The target is EIICB-Glc from Trueperella, possibly just one domain of it: MDIGGLLAALGGAENIRSVEGALSRIRVGLHDKNLVDGEALRELGVIGVVLQHDAVQVILGAGAEQTAVELAKCVSQLPS

The starting binder is a nanobody, numbered sequentially like the target: QVQLVESGGGLVQAGGSLRLSCAASGSFDSINIMGWYRQAPGKQREVVATSSSGGRINYADSVKGRFTISRDNDKNTVDLQMNNLKPEDTADYYCRAFVRLGRYRFEEYWGQGTQVTVSS

Predicted complex (target, then binder):
């Protein structure tokens, strides 16, 4: 999974309030859900997207828990 | 569960210096990143400087060369040395930590903010 692309599709590091991984999905808490780029997520090959009031669930299948860890590492970097 | 406590703000004349400090406490596995953000009245909050647990440091272009972030992983503190302050640096300054709470669970925490006012 292109983790930098995933972070950008979620509105960048500043938009992320939380990341939680489960077996098949990640739940990403967001400051502004309107920054989520659904087309970019589709191009990354995600199985599904469930947009909520203050979060998005991204259905990834196998490897979702590791994806959560890698995404959290990217949140640690200053956006350009 | 996690608390961030800021200190060091105040009123200073242009060209002056201030040092902000932030300490993290509570129950957590580790802290991925600590950093400083600021928000001027009527403007959006912006990133100023960040420091990761691995020592990676990043600065906003507007503060490079004037501000220095330092982090102490043993004390879970992050400081911001601000030199050559300008009126446009006037803002509320906030400490942010992105904290690992479990193997696959990460959350942000914010301090209450400290006001920096730079007079001309």
């Amino acid at each position: 999974m292109d983790i930098g692309g995933l972070l950008a599709a979620l509105g960048g590091a500043e938009n992320i309030r939380s990341v939680e991984g489960a077996l098949s999905r990640i739940r990403v808490g967001l400051h502004d859900k309107n920054l989520v780029d659904g087309e970019a997520l589709r191009e990354l090959g995600v199985i599904g997207v469930v947009l909520q009031h203050d979060a998005v669930q991204v259905i990834l299948g196998a490897g979702a828990e590791q994806t959560a860890v890698e995404l959290a590492k990217c949140v640690s970097q200053l956006p350009s | 569960q996690v608390q961030l406590v800021e200190s060091g703000g105040g009123l200073v004349q242009a060209g002056g210096s201030l040092r902000l400090s932030c300490a993290a406490s509570g129950s957590f596995d580790s802290i991925n990143i600590m950093g400083w953000y600021r928000q001027a009245p009527g403007k959006q909050r912006e990133v100023v400087a960040t420091s990761s647990s691995g020592g990676r440091i990043n600065y906003a272009d507007s503060v490079k060369g004037r501000f220095t972030i330092s982090r102490d992983n043993d004390k879970n503190t992050v400081d911001l040395q601000m030199n050559n302050l300008k009126p446009e640096d006037t803002a509320d300054y906030y400490c942010r930590a992105f904290v690992r709470l479990g193997r696959y669970r990460f959350e942000e925490y914010w301090g209450q903010g400290t006001q920096v006012t730079v007079s001309s």

All structures and binding outcomes here are computed predictions, not experimental measurements.

## Step 1: Ile33

Is the variant with valine in place of Ile33 worth pursuing? Yes, it is predicted to bind better. This CDR1 residue rests against the target's Ser76 either way, while the binder's Thr50 gains contact with Leu78 and its Phe98 leaves Ser18. The smaller side chain may fit more easily at the end of the target's helix. Val33 joins the baseline.

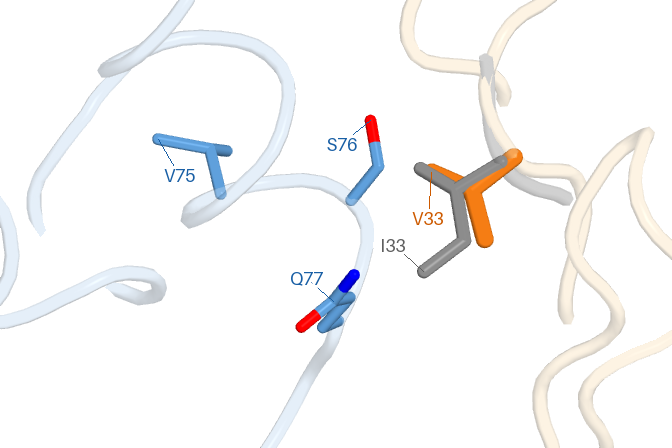
Valine in place of Ile33 near Val75, Ser76 and Gln77, with the old side chain gray, the new one orange and target residues blue. These views use one predicted model apiece and draw its polar contacts as dashes; the text follows the consensus of the predictions, so the two can differ.

## Step 2: Ser53 and Phe106

How do arginine in place of Ser53 and tyrosine in place of Phe106 alter the interaction? The model says they weaken it. Position 53, in CDR2, makes no lasting contact before or after. In CDR3, tyrosine keeps phenylalanine's backbone hydrogen bond to the target's Val19 and its packing on Val19, Val69 and Ala72. The binder's Thr50 loses Leu78, but neither swap can be singled out.

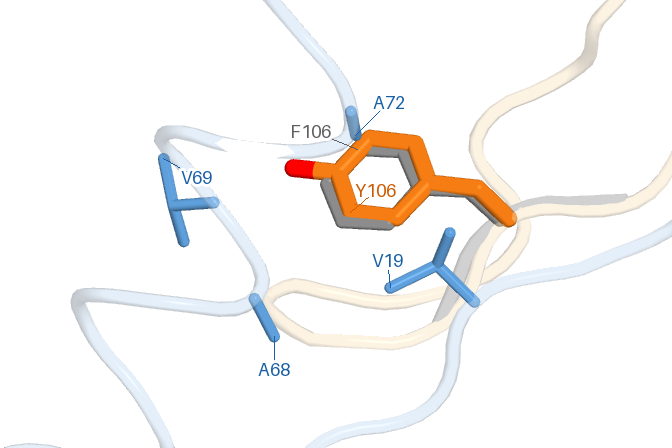
Tyrosine in place of Phe106, with the target's Val19, Ala68, Val69 and Ala72.

## Step 3: Tyr104 and Phe106

How do arginine in place of Tyr104 and asparagine in place of Phe106 change affinity? They are predicted to lower it sharply, and the model finds no reliable binding position. The original CDR3 residues form backbone hydrogen bonds with the target's Gly21 and Val19, and their rings share Val69. Replacing both with polar side chains probably leaves this hydrophobic patch poorly covered.

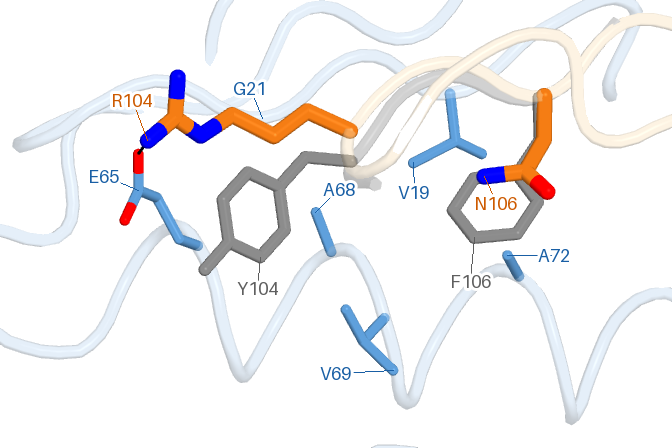
Arginine and asparagine in place of Tyr104 and Phe106, with the target's Val19, Gly21, Glu65, Val69 and Ala72.

## Step 4: Phe106

In the model, does serine in place of Phe106 tighten or loosen the complex? It loosens it. The backbone bond to the target's Val19 survives, but the packing on Val19, Val69 and Ala72 disappears, as does a hydrogen bond from the binder's Asn32 to Ser76. Serine seems too small and polar for the space between the target's strand and helix.

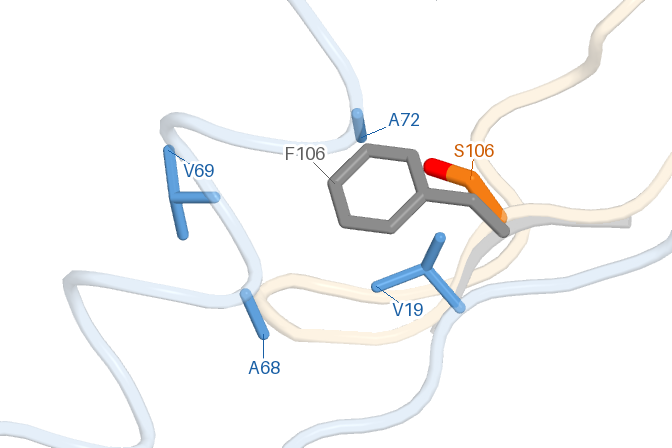
Serine in place of Phe106, with the target's Val19, Val69 and Ala72.

## Step 5: Arg100

Is isoleucine in place of Arg100 worth pursuing? No, predicted binding is much worse. This CDR3 arginine only grazes the target's Val69, and isoleucine makes no consistent contact. The binder's Thr50 also loses Leu78, but these small changes do not explain so large a drop.

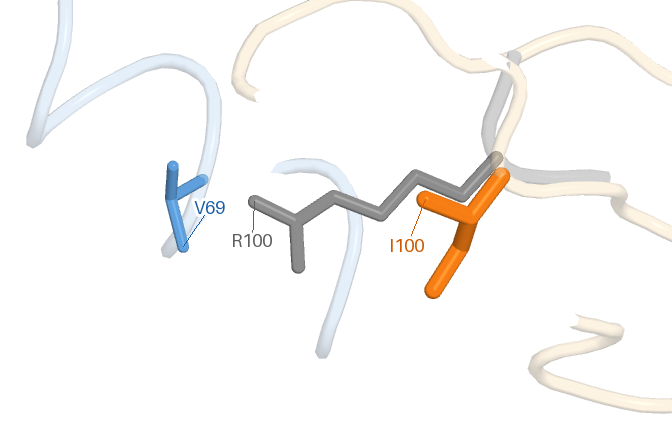
Isoleucine in place of Arg100, near the target's Val69.

## Step 6: Asn58 and Phe106

What do isoleucine in place of Asn58 and tyrosine in place of Phe106 do to the interaction? They enhance it in the model. In CDR2, Asn58 brushes the target's Leu78, whereas isoleucine packs against Gln77. Tyr106 holds Val19 and Ala72 but loses Val69, and the binder's Asn32 takes over from Thr50 at Leu78.

Tyr106 also appeared in the weaker pair of step 2, so its partner swap seems to matter, though neither is tested alone here. Both enter the baseline.

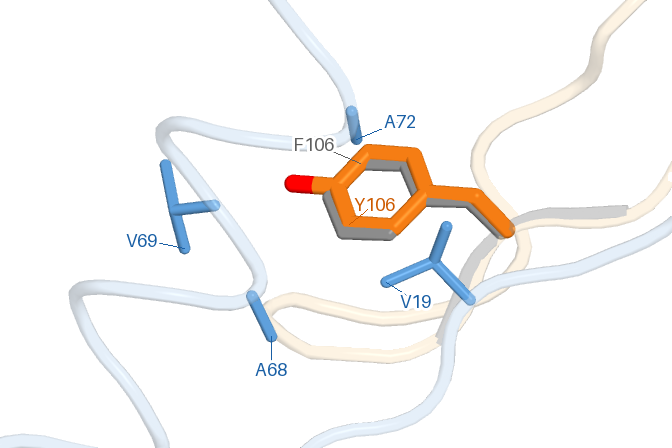
Tyrosine in place of Phe106, with the target's Val19, Ala68, Val69 and Ala72.

## Step 7: Val33

How does glutamine in place of Val33 change affinity? It is predicted to raise it. Glutamine keeps the contact with the target's Ser76 and adds a hydrogen bond to Gln77, which valine's hydrocarbon side chain cannot make. The binder's Ser52 also bonds to the Ser76 backbone, and Tyr106 regains Val69. An amide appears well suited to this polar spot, and Gln33 joins the baseline.

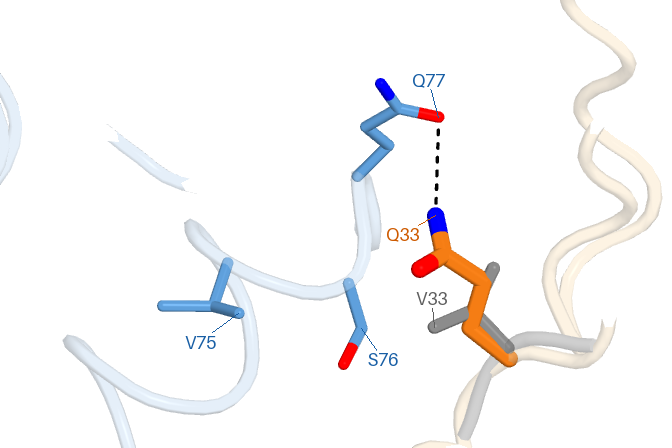
Glutamine in place of Val33, with the target's Val75, Ser76 and Gln77.

## Step 8: Tyr104 and Tyr106

Do threonine in place of Tyr104 and arginine in place of Tyr106 tighten or loosen the modelled complex? They loosen it greatly. Both backbone bonds to the target's strand persist, but neither new side chain packs on Val69, and position 106 also stops packing on Val19. The binder's Arg103 gains a salt bridge to Glu65, apparently too little to make up for both rings.

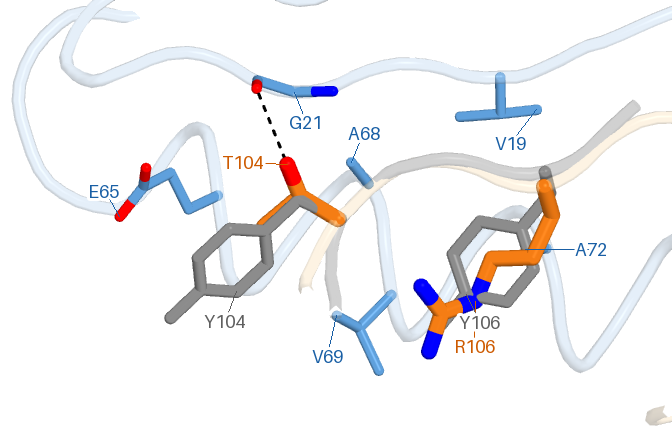
Threonine and arginine in place of Tyr104 and Tyr106, with the target's Val19, Gly21, Glu65, Val69 and Ala72.

## Step 9: Glu108

Is aspartate in place of Glu108 worth pursuing? No, it is expected to bind far worse. This CDR3 residue keeps its charge, its backbone bond to the target's Arg17 and its hydrogen bond to His31, but no longer packs against His31. The binder's framework residue Tyr37 also loses its bond to Glu14, although Arg96 and Phe98 gain contacts with Ile16. Being one carbon shorter, aspartate may pull the interface out of alignment.

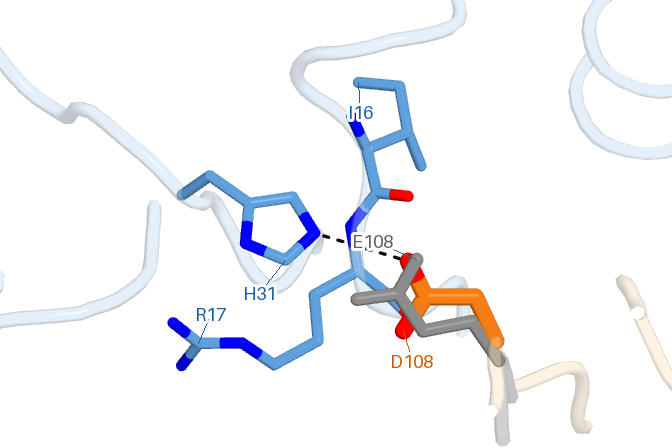
Aspartate in place of Glu108, with the target's Ile16, Arg17 and His31.

## Step 10: Asn32

How does glycine in place of Asn32 alter the interaction? The predicted interaction is greatly diminished. In CDR1, asparagine lies against the target's Ser76 and Leu78, which glycine hardly reaches, and the binder's Ser52 loses its bond to the Ser76 backbone. Removing the side chain probably leaves a gap and may make the loop floppier.

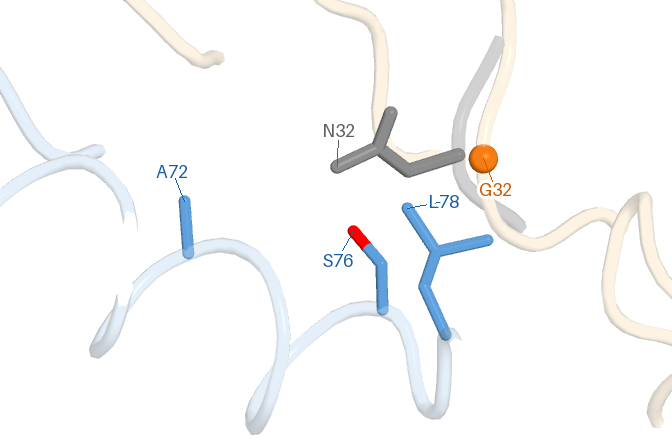
Glycine in place of Asn32, with the target's Ala72, Ser76 and Leu78.

## Step 11: Gln33

What does isoleucine in place of Gln33 do to affinity? Predicted affinity falls steeply. Restoring the starting residue removes the packing on the target's Ser76 and the hydrogen bond to Gln77, leaving a faint contact with Val75. The binder's Ser52 loses its bond to Ser76 too. Together with steps 1 and 7, this suggests a site that tolerates branched hydrophobic bulk poorly and rewards a polar tip.

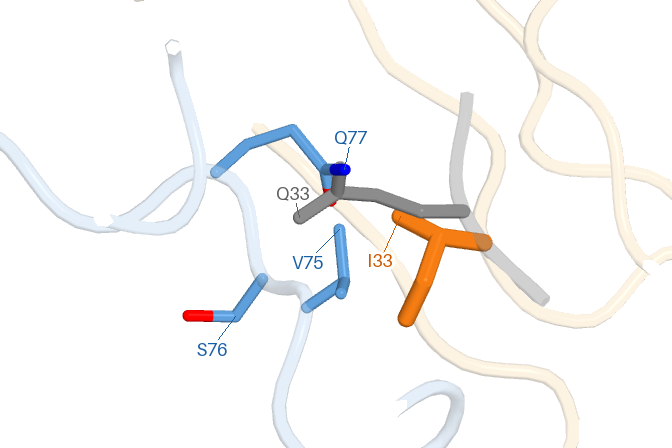
Isoleucine in place of Gln33, with the target's Val75, Ser76 and Gln77.

## Step 12: Arg56

In the model, does glutamine in place of Arg56 tighten or loosen the complex? It loosens it. This CDR2 position goes from skimming the target's Gln77 to packing against it, yet the binder's Ser52 again loses its bond to Ser76. That bond may be worth more than the added contact.

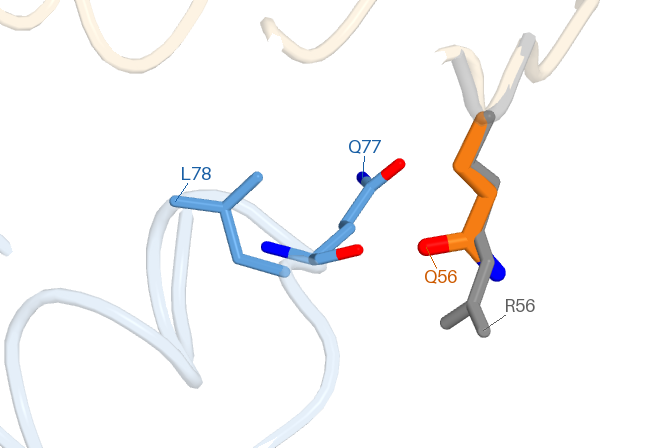
Glutamine in place of Arg56, with the target's Gln77 and Leu78.

## Step 13: Arg96 and Glu108

Is a variant with valine in place of Arg96 and aspartate in place of Glu108 worth pursuing? No, predicted binding is far worse, and the model cannot place the binder with confidence. In the baseline's CDR3, Arg96 lightly touches the target's Ile16 while Glu108 holds Arg17 and His31. Asp108 alone was already very costly, so valine's share is unclear.

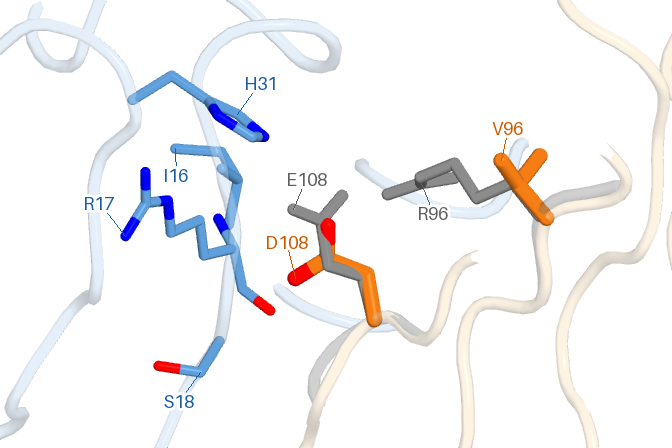
The variant with valine and aspartate in place of Arg96 and Glu108, laid onto the earlier design's pose beside the target's Ile16, Arg17, Ser18 and His31.

## Step 14: Ser53 and Arg105

How do arginine in place of Ser53 and glutamine in place of Arg105 alter the interaction? They weaken it greatly in the model. Position 53 loses a marginal contact with the target's Leu78, while position 105, in CDR3, grazes Val19 and Glu20 either way. The binder's Tyr37 moves from Glu14 to Ser80, and its Asn32 leaves Leu78. The binder may have shifted, but the cause cannot be assigned to either swap.

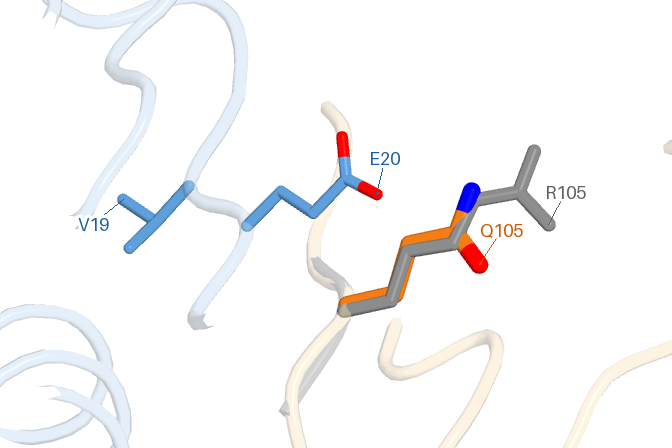
Glutamine in place of Arg105, with the target's Val19 and Glu20.

## Step 15: Tyr104

How does arginine in place of Tyr104 change affinity? It is predicted to lower it. Arginine keeps the backbone bond to the target's Gly21 and adds a salt bridge to Glu65, but gives up Val69. Covering that hydrophobic side chain seems to count for more than pairing charges.

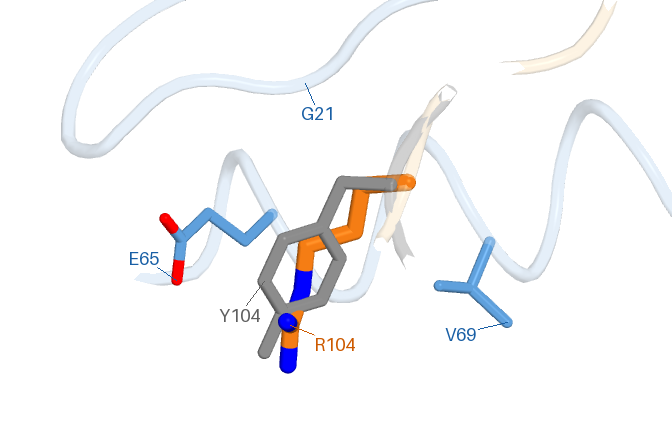
Arginine in place of Tyr104, with the target's Gly21, Glu65 and Val69.

## Step 16: Tyr106

Does arginine in place of Tyr106 tighten or loosen the modelled complex? It loosens it severely, leaving no dependable binding position. Tyrosine sits against the target's Val19, Val69 and Ala72, none of which can pair with a positive charge. As with serine, the result points to a need for a large, mostly nonpolar side chain.

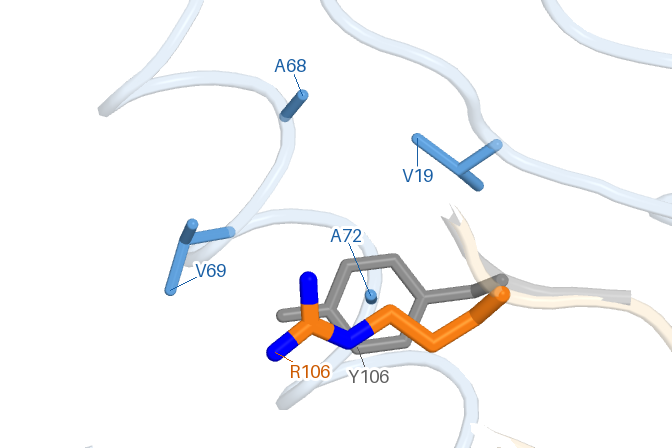
Arginine in place of Tyr106, with the target's Val19, Val69 and Ala72.

## What the predictions favor

The best design is the baseline from step 7, carrying Gln33, Ile58 and Tyr106. It is predicted to bind far better than the start, with a confidently modelled interface.

Its sequence: QVQLVESGGGLVQAGGSLRLSCAASGSFDSINQMGWYRQAPGKQREVVATSSSGGRIIYADSVKGRFTISRDNDKNTVDLQMNNLKPEDTADYYCRAFVRLGRYRYEEYWGQGTQVTVSS

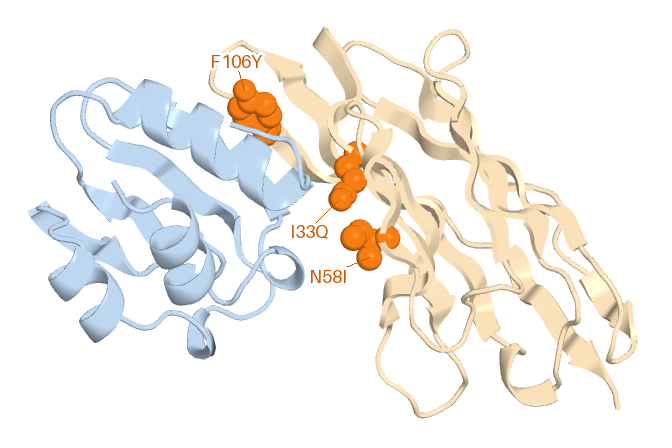
The whole final complex, with the target pale blue, the binder pale orange and the side chains that differ from the start as orange spheres.

The predictions favor a CDR3 that runs along the target's strand, with binder positions 104, 106 and 108 bonding through their backbones to Gly21, Val19 and Arg17. Side chains matter too: tyrosine at 104 and either aromatic ring tested at 106 cover the patch around Val69, while glutamate at 108 packs against His31. Nearby, the binder's Phe98 rests on Ala72 and Val75, and its Tyr37 bonds to Glu14.

Around the target's Ser76, Gln77 and Leu78, the model prefers amides at binder positions 32 and 33, supported by Ser52's hydrogen bond, with Ile58 packed alongside.

It disfavors small or charged replacements for the rings at 104 and 106, a shorter acid at 108, glycine at 32 and isoleucine at 33. The binder's Arg56 and Arg100 are also best kept, however little they touch the target.